Nanobody swaps against a bacterial ApeI dehydratase-like domain-containing protein

The binder covers a stretch of the target's beta strands and nearby loops, where hydrophobic side chains lie among charged ones. The structures and effects described here are all computed, not measured.

Target: MIKHPKLLASEISADKSECILEIYIPKEIIFFLGHFADTPILPGVVQVDWAIYFSEKLMDINKNNIRDIPQVKFTQVIFPDTQLFLSLKRENNKIRFRYFDEINIYSLGIFKI

Starting nanobody: QVQLQESGGGLVQAGGSLRLSCAASGRNPLLKAVGWFRQAPGKEREFVAAVELRSGNTYNADSVKGRFTISRDNAKNTVSLQMNSLKPEDTAVYYCAATPVVGTNPLKYLYWGQGTQVTVSS

Here is the predicted structure of the unmutated complex.
Amino acid sequence: MIKHPKLLASEISADKSECILEIYIPKEIIFFLGHFADTPILPGVVQVDWAIYFSEKLMDINKNNIRDIPQVKFTQVIFPDTQLFLSLKRENNKIRFRYFDEINIYSLGIFKI
Amino acid sequence: QVQLQESGGGLVQAGGSLRLSCAASGRNPLLKAVGWFRQAPGKEREFVAAVELRSGNTYNADSVKGRFTISRDNAKNTVSLQMNSLKPEDTAVYYCAATPVVGTNPLKYLYWGQGTQVTVSS
Repeated sequence: MIKHPKLLASEISADKSECILEIYIPKEIIFFLGHFADTPILPGVVQVDWAIYFSEKLMDINKNNIRDIPQVKFTQVIFPDTQLFLSLKRENNKIRFRYFDEINIYSLGIFKI
Repeated sequence: QVQLQESGGGLVQAGGSLRLSCAASGRNPLLKAVGWFRQAPGKEREFVAAVELRSGNTYNADSVKGRFTISRDNAKNTVSLQMNSLKPEDTAVYYCAATPVVGTNPLKYLYWGQGTQVTVSS
């Protein structure tokens, strides 16, 4: 049961305030299996959950301190088998995240910590 | 860990030249390109030029083609922007920035310098 993207590469700053991830989103991921539409897509809420997950795992963020609804803008759909970058940056009491590759900006957002 | 610092800005008369430098410290092997952006008062940050760090391929905005040249000094780990035939409309704060993917969209650039002011008087 696959719930997270495959991590191809990562770079984390020494103070853990900045993180760049290169990820691959396999078609076998559980969020595509329950989606019987003609074109399965990665749900926006999953994109936010993954940004929080990696912030906790890699940047010493306690996800239980996240009390506000994240502010997110979705600009392009993410399909199965996409390889892309996830950027995470701590700015005071916020984490800024961006999903993008050479062609697209897929989504960007902020959550309070 | 990666820090960028611009230098070389200043006041110059129209038709003149300036050379900006961007010094990089720290390492991030996922960063593949360095670019220059500029922002005039009341305007959005706009792409000026970029260079791919490995290939040396360069890219210029149409507004500066033929006048600005971006280059990389491998020995000094710096990226430079030679600006010739300057016009008053080139007046802006110039920023260098680094990215894992080259492009004109500032949202793909992850590390930014603090900026250097370029002022072109008529």

Numbering is sequential along each chain, with no antibody scheme. Swaps are always in the binder. Each variant is built on and compared with the template, the best design so far, and its swaps carry forward only if it becomes the template.

1. Is L30S+L107I+Y109L+L110I predicted to gain or lose affinity? Result: It loses heavily. In the template, CDR1's L30 rests on target S10, E11 and I20, while CDR3's L107 and L110 cover target I105, I20, S87 and F100. Changing all three leucines may spoil that fit, but the variant has no reliable pose to inspect.

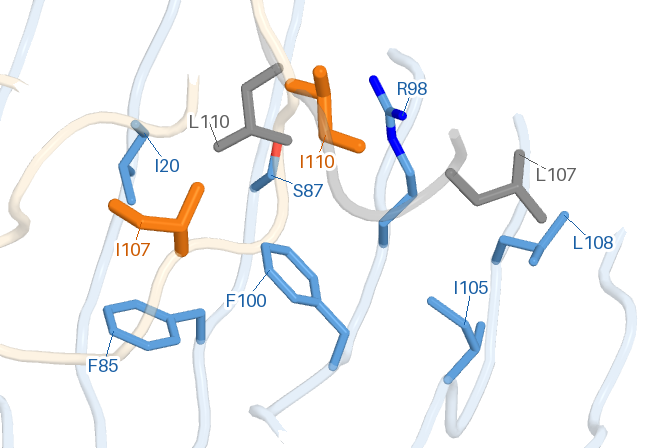
L110I and L107I overlaid on the template's pose near target I20, F100 and I105, with old side chains gray, new ones orange and target residues blue. In every panel, a dashed line is a polar contact in that particular model; some don't hold up in repeat predictions, and the text doesn't count them.

2. Is P29S+T104R+L107Q+K108L positive, negative or null for predicted affinity? Result: Negative, most likely. S29 adds hydrogen bonds to target E11, and Q107 keeps the leucine's contacts. However, L108 cannot make the lysine's hydrogen bonds to the backbone of target D101 and E102, and Y109 loses its backbone bond to target R98. These losses may outweigh the gain.

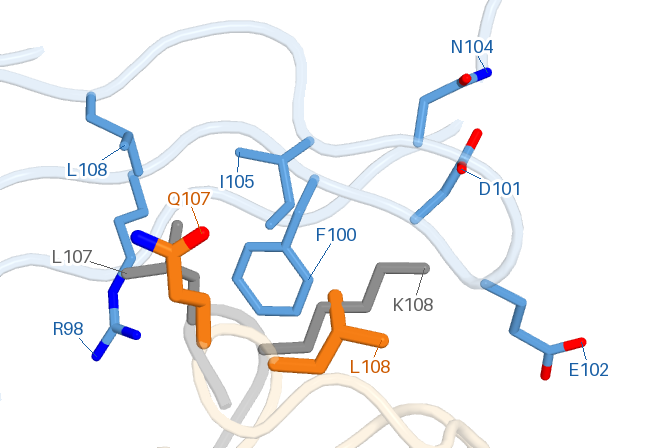
K108L and L107Q beside target R98, D101, E102 and I105.

3. Is predicted binding better after V101A+K108E+Y109T? Result: No, much worse, with no dependable pose. Alanine offers less surface than V101 did to target F85 and F100, and glutamate puts a negative charge where K108 met the acidic D101–E102 loop. Either could contribute.

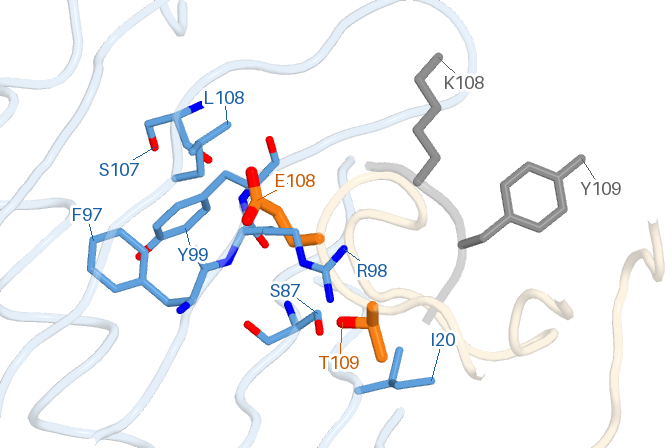
K108E and Y109T overlaid on the template's pose near target R98 and L108.

4. Is predicted binding preserved with L30Y? Result: No, it is sharply reduced. This swap alone leaves the model unable to place the binder confidently. The leucine's site against target S10, E11 and I20 probably cannot accommodate a long, rigid ring.

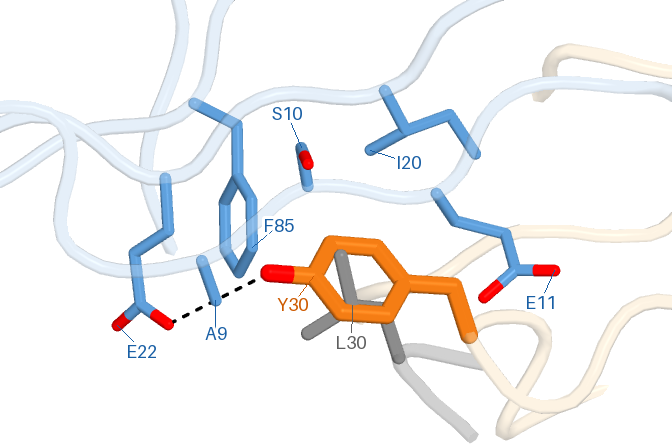
L30Y beside target S10, E11 and I20.

5. Does L31P+N105K+L107P+Y111K gain or lose modelled affinity? Result: It loses a great deal, and its pose is uncertain. Y111 had hydrogen-bonded to target E18 and lain against I20, a fit lysine may not reproduce. The prolines could also distort CDR1 and CDR3, where L107's backbone bonds to target R98.

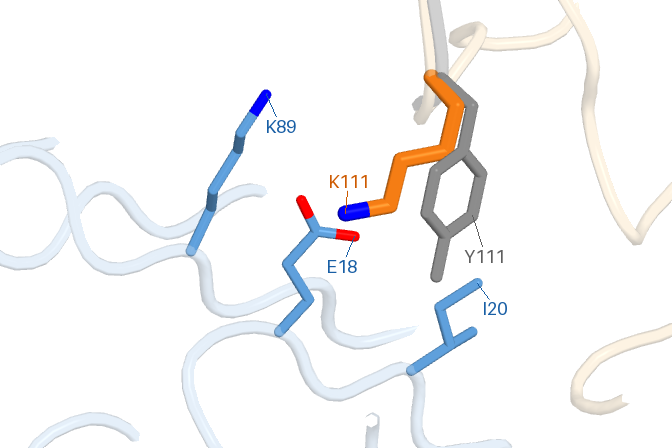
Y111K overlaid on the template's pose near target E18, I20 and K89.

6. How does T99S rate for predicted affinity? Result: Positive, and it becomes the template. In CDR3, T99 made no lasting contact, whereas serine just brushes target F100. Binder Q1 also leaves target S13. These shifts explain little, though removing a methyl group may help the loop settle.

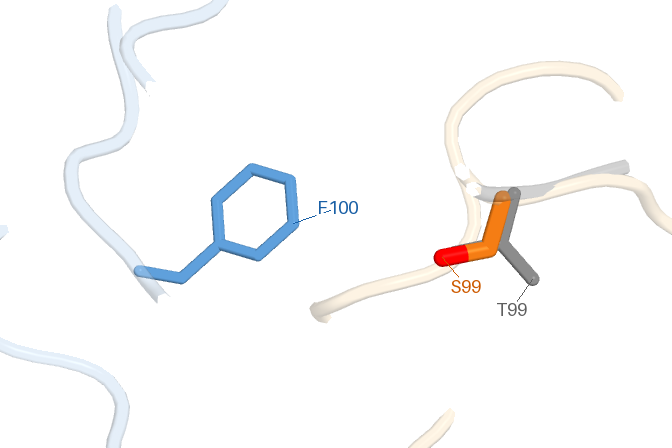
T99S beside target F100.

7. Is binding expected to be better after K108R+Y109D+L110H+Y111N? Result: No, far worse, and no pose is convincing. This CDR3 stretch had reached from target E18 and I20 across to F100 and I105. Polar replacements for L110 and Y111 plausibly cover the hydrophobic part poorly.

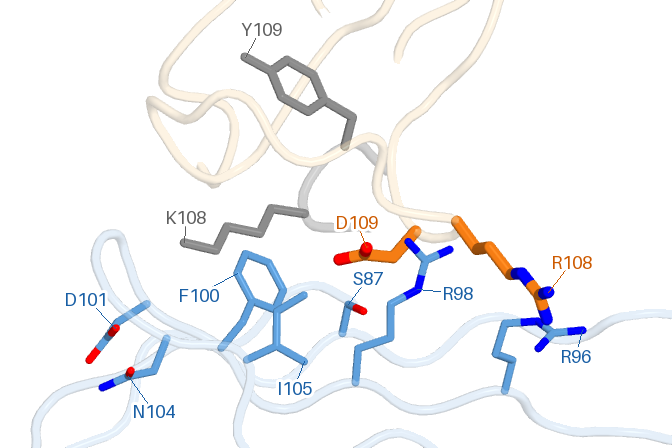
K108R and Y109D overlaid on the template's pose near target R98, F100 and D101.

8. Is modelled binding preserved with E52S+R54K+P106E? Result: Preserved and improved, making this the template. Positions 52 and 54 in CDR2 and 106 in CDR3 have no steady target contact before or after. Elsewhere, binder V102 now lies against target E102, and binder N105 against target I105. The benefit seems indirect, and no one swap can take the credit.

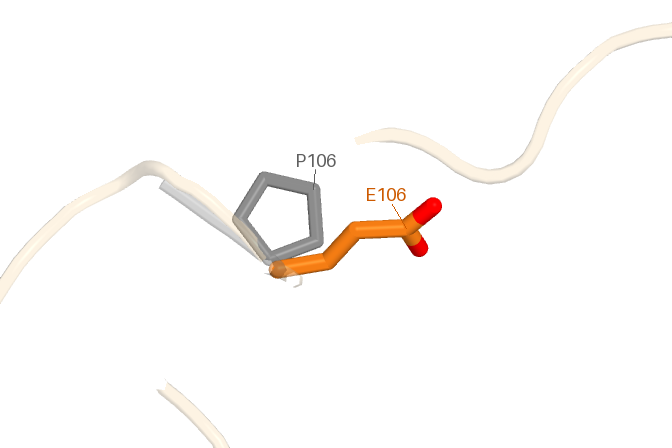
P106E, with no target residue close enough to draw.

9. Is L31S+L107R+K108R+Y109L predicted to gain or lose affinity? Result: It loses badly, leaving no trustworthy pose. L31 and Y109 only grazed the target, but L107 and K108 both pressed on target I105. Two bulky arginines may fit poorly there, and the added charge lies near target R98.

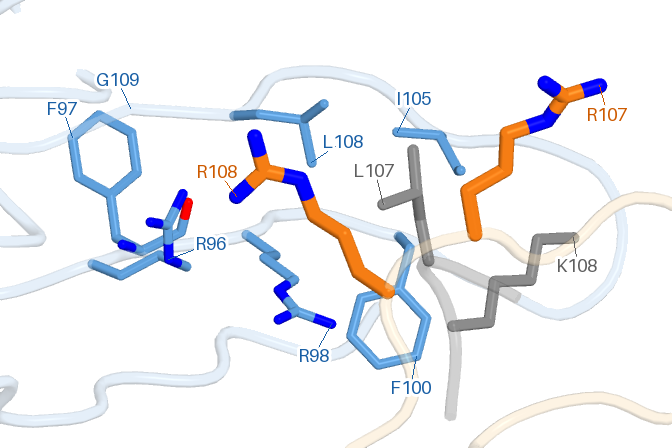
K108R and L107R overlaid on the template's pose near target R98, F100 and I105.

10. Is A33G+V34T+S55T+G103S positive, negative or null in the prediction? Result: Positive, so all four swaps enter the template. Spread across the three CDRs, none makes a persistent target contact before or after. L110 gains contact with target R98, while the V102 and N105 contacts from variant 8 fade. This exchange does not clearly explain the improvement.

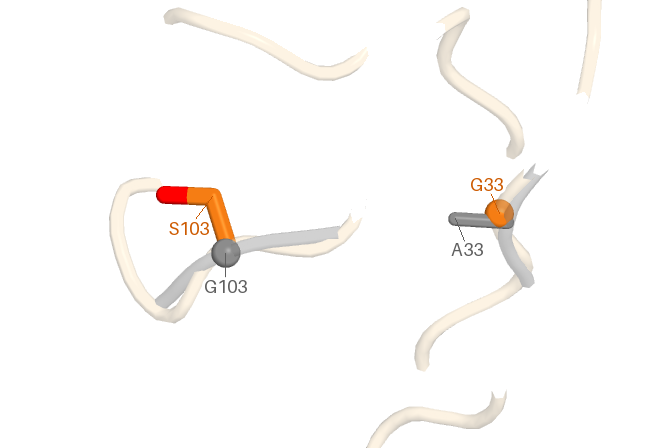
G103S and A33G, with no target residue near enough to show.

11. Is predicted binding better after L30W+Y109A+Y111F? Result: No, it is much worse, and the placement is unreliable. Tryptophan may crowd L30's site on target A9, S10, E11 and I20, as tyrosine seemed to. F111 also lacks the hydroxyl that can hydrogen-bond to target E18.

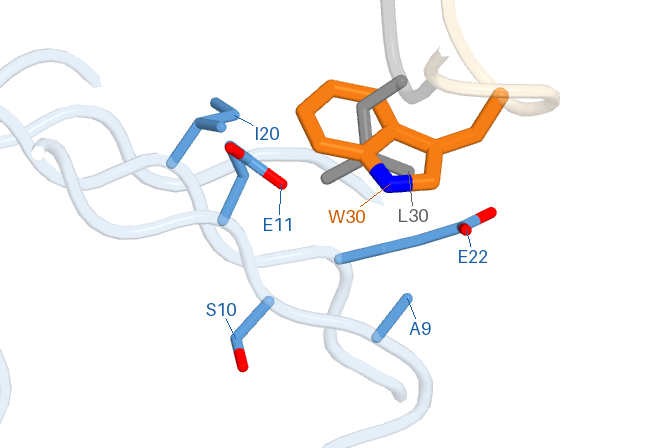
L30W beside target A9, S10, E11 and I20.

12. Is computed binding preserved with L107A? Result: No, it is reduced. Alanine keeps the backbone hydrogen bond to target R98 but no longer reaches target I105. The leucine's hydrophobic contact therefore appears to matter in its own right.

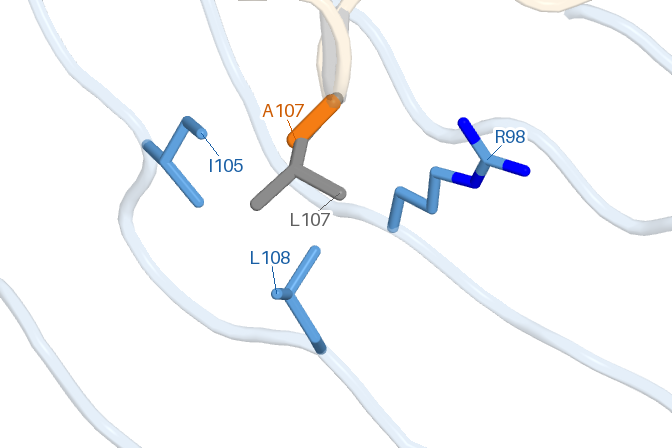
L107A beside target R98, I105 and L108.

13. Does V102Q+Y109V+L110F+Y111S gain or lose predicted affinity? Result: It loses affinity. F110 keeps target I20 and S87 and adds E18, C19 and K89, including a backbone hydrogen bond to K89, but leaves R98 and F100. S111 gives up the bond to target E18, and V109 the backbone bond to target R98. The new contacts apparently do not compensate.

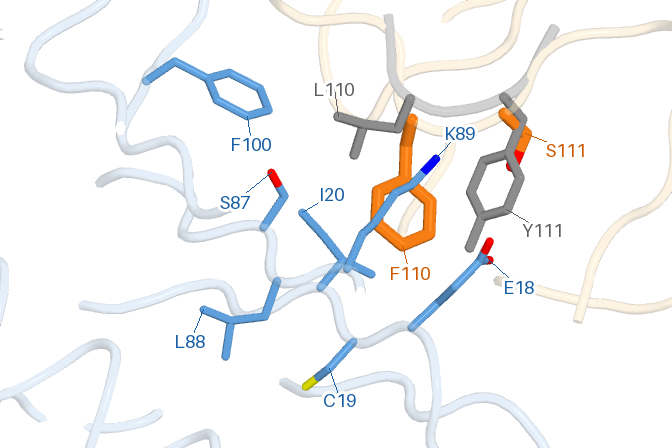
L110F and Y111S beside target E18, I20, K89 and F100.

14. How does G33A+K54R+E106A rate for modelled affinity? Result: Negative, most likely. It restores two starting residues and removes the glutamate from variant 8. None of these positions holds a steady target contact in either design, so contacts do not explain the decline. Loop shape or charge might.

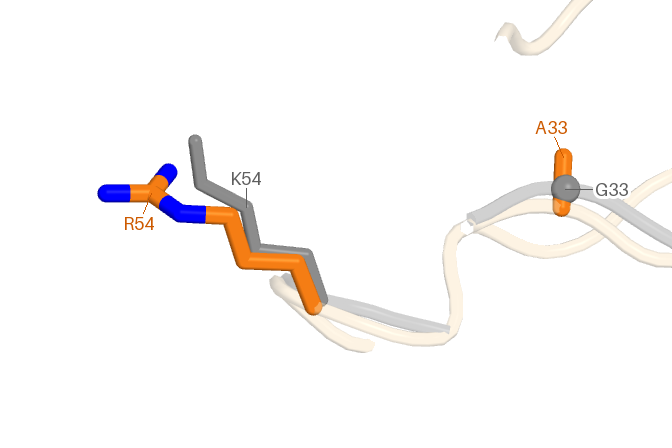
G33A and K54R, with no target residue close enough to draw.

15. Is binding predicted to be better after N28I+V101I+Y109N? Result: No, far worse, without a credible pose. Isoleucine replaces the polar N28 next to target E11, and an extra carbon at 101 may crowd target F85 and F100. Y109 had bonded to target R98 through its backbone, so its side chain's role is unclear.

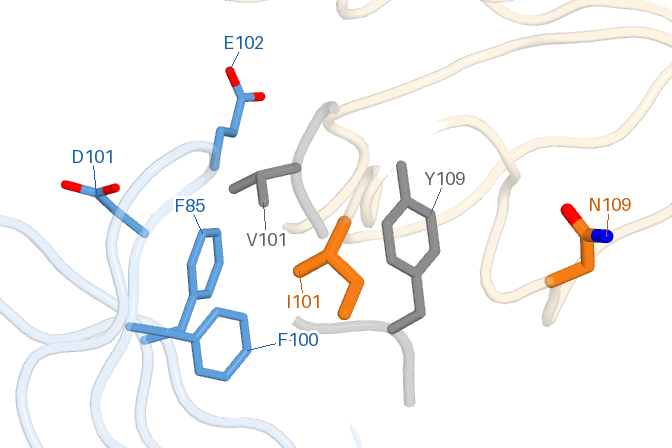
V101I and Y109N near target F85, F100, D101 and E102.

16. Is predicted binding preserved with L110W? Result: No, it falls steeply, and the pose becomes uncertain. Leucine nestles among target I20, S87, R98 and F100. Even phenylalanine sat differently in variant 13, so the larger tryptophan is probably too bulky.

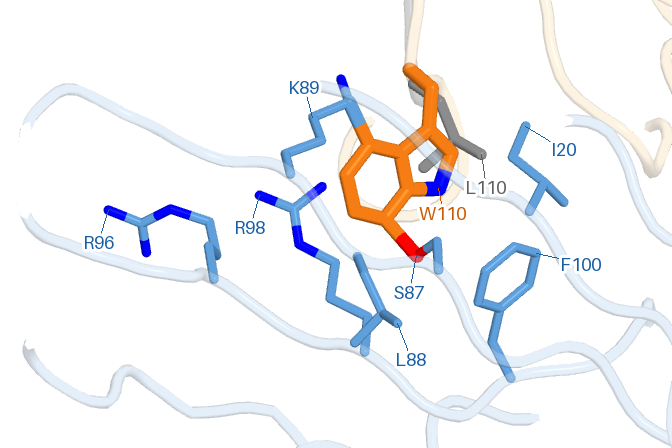
L110W beside target I20, S87, R98 and F100.

The best design is variant 10, carrying A33G+V34T+E52S+R54K+S55T+T99S+G103S+P106E. It has a confidently modelled interface and is predicted to bind far better than the start.

Final nanobody: QVQLQESGGGLVQAGGSLRLSCAASGRNPLLKGTGWFRQAPGKEREFVAAVSLKTGNTYNADSVKGRFTISRDNAKNTVSLQMNSLKPEDTAVYYCAASPVVSTNELKYLYWGQGTQVTVSS

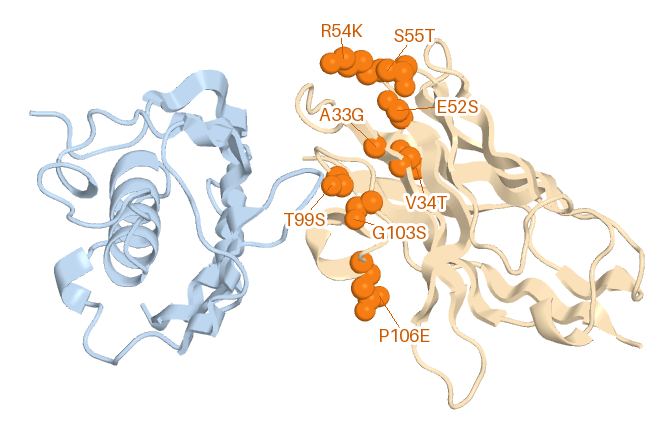
The final complex, with the target pale blue, the binder pale orange and side chains that differ from the start as orange spheres.

What does this target want from a binder? The predictions favor leucines at binder positions 30, 107 and 110, covering target I20, I105 and F100, with compact P100 and V101 against target F85 and F100. Around these, they favor N28 and P29 beside target E11, K108 bonding to the backbone of target D101 and E102, and Y111 bonding to target E18. The backbone at binder 107 and 109 should stay within reach of target R98.

They disfavor large rings at 30, tryptophan at 110 and alanine at 107, the clearest lessons because single swaps support them. Every variant that replaced K108, Y109 or Y111 also fared worse, though always alongside other swaps. The predicted gains all come from keeping the contact residues and adjusting positions that touch the target little or not at all.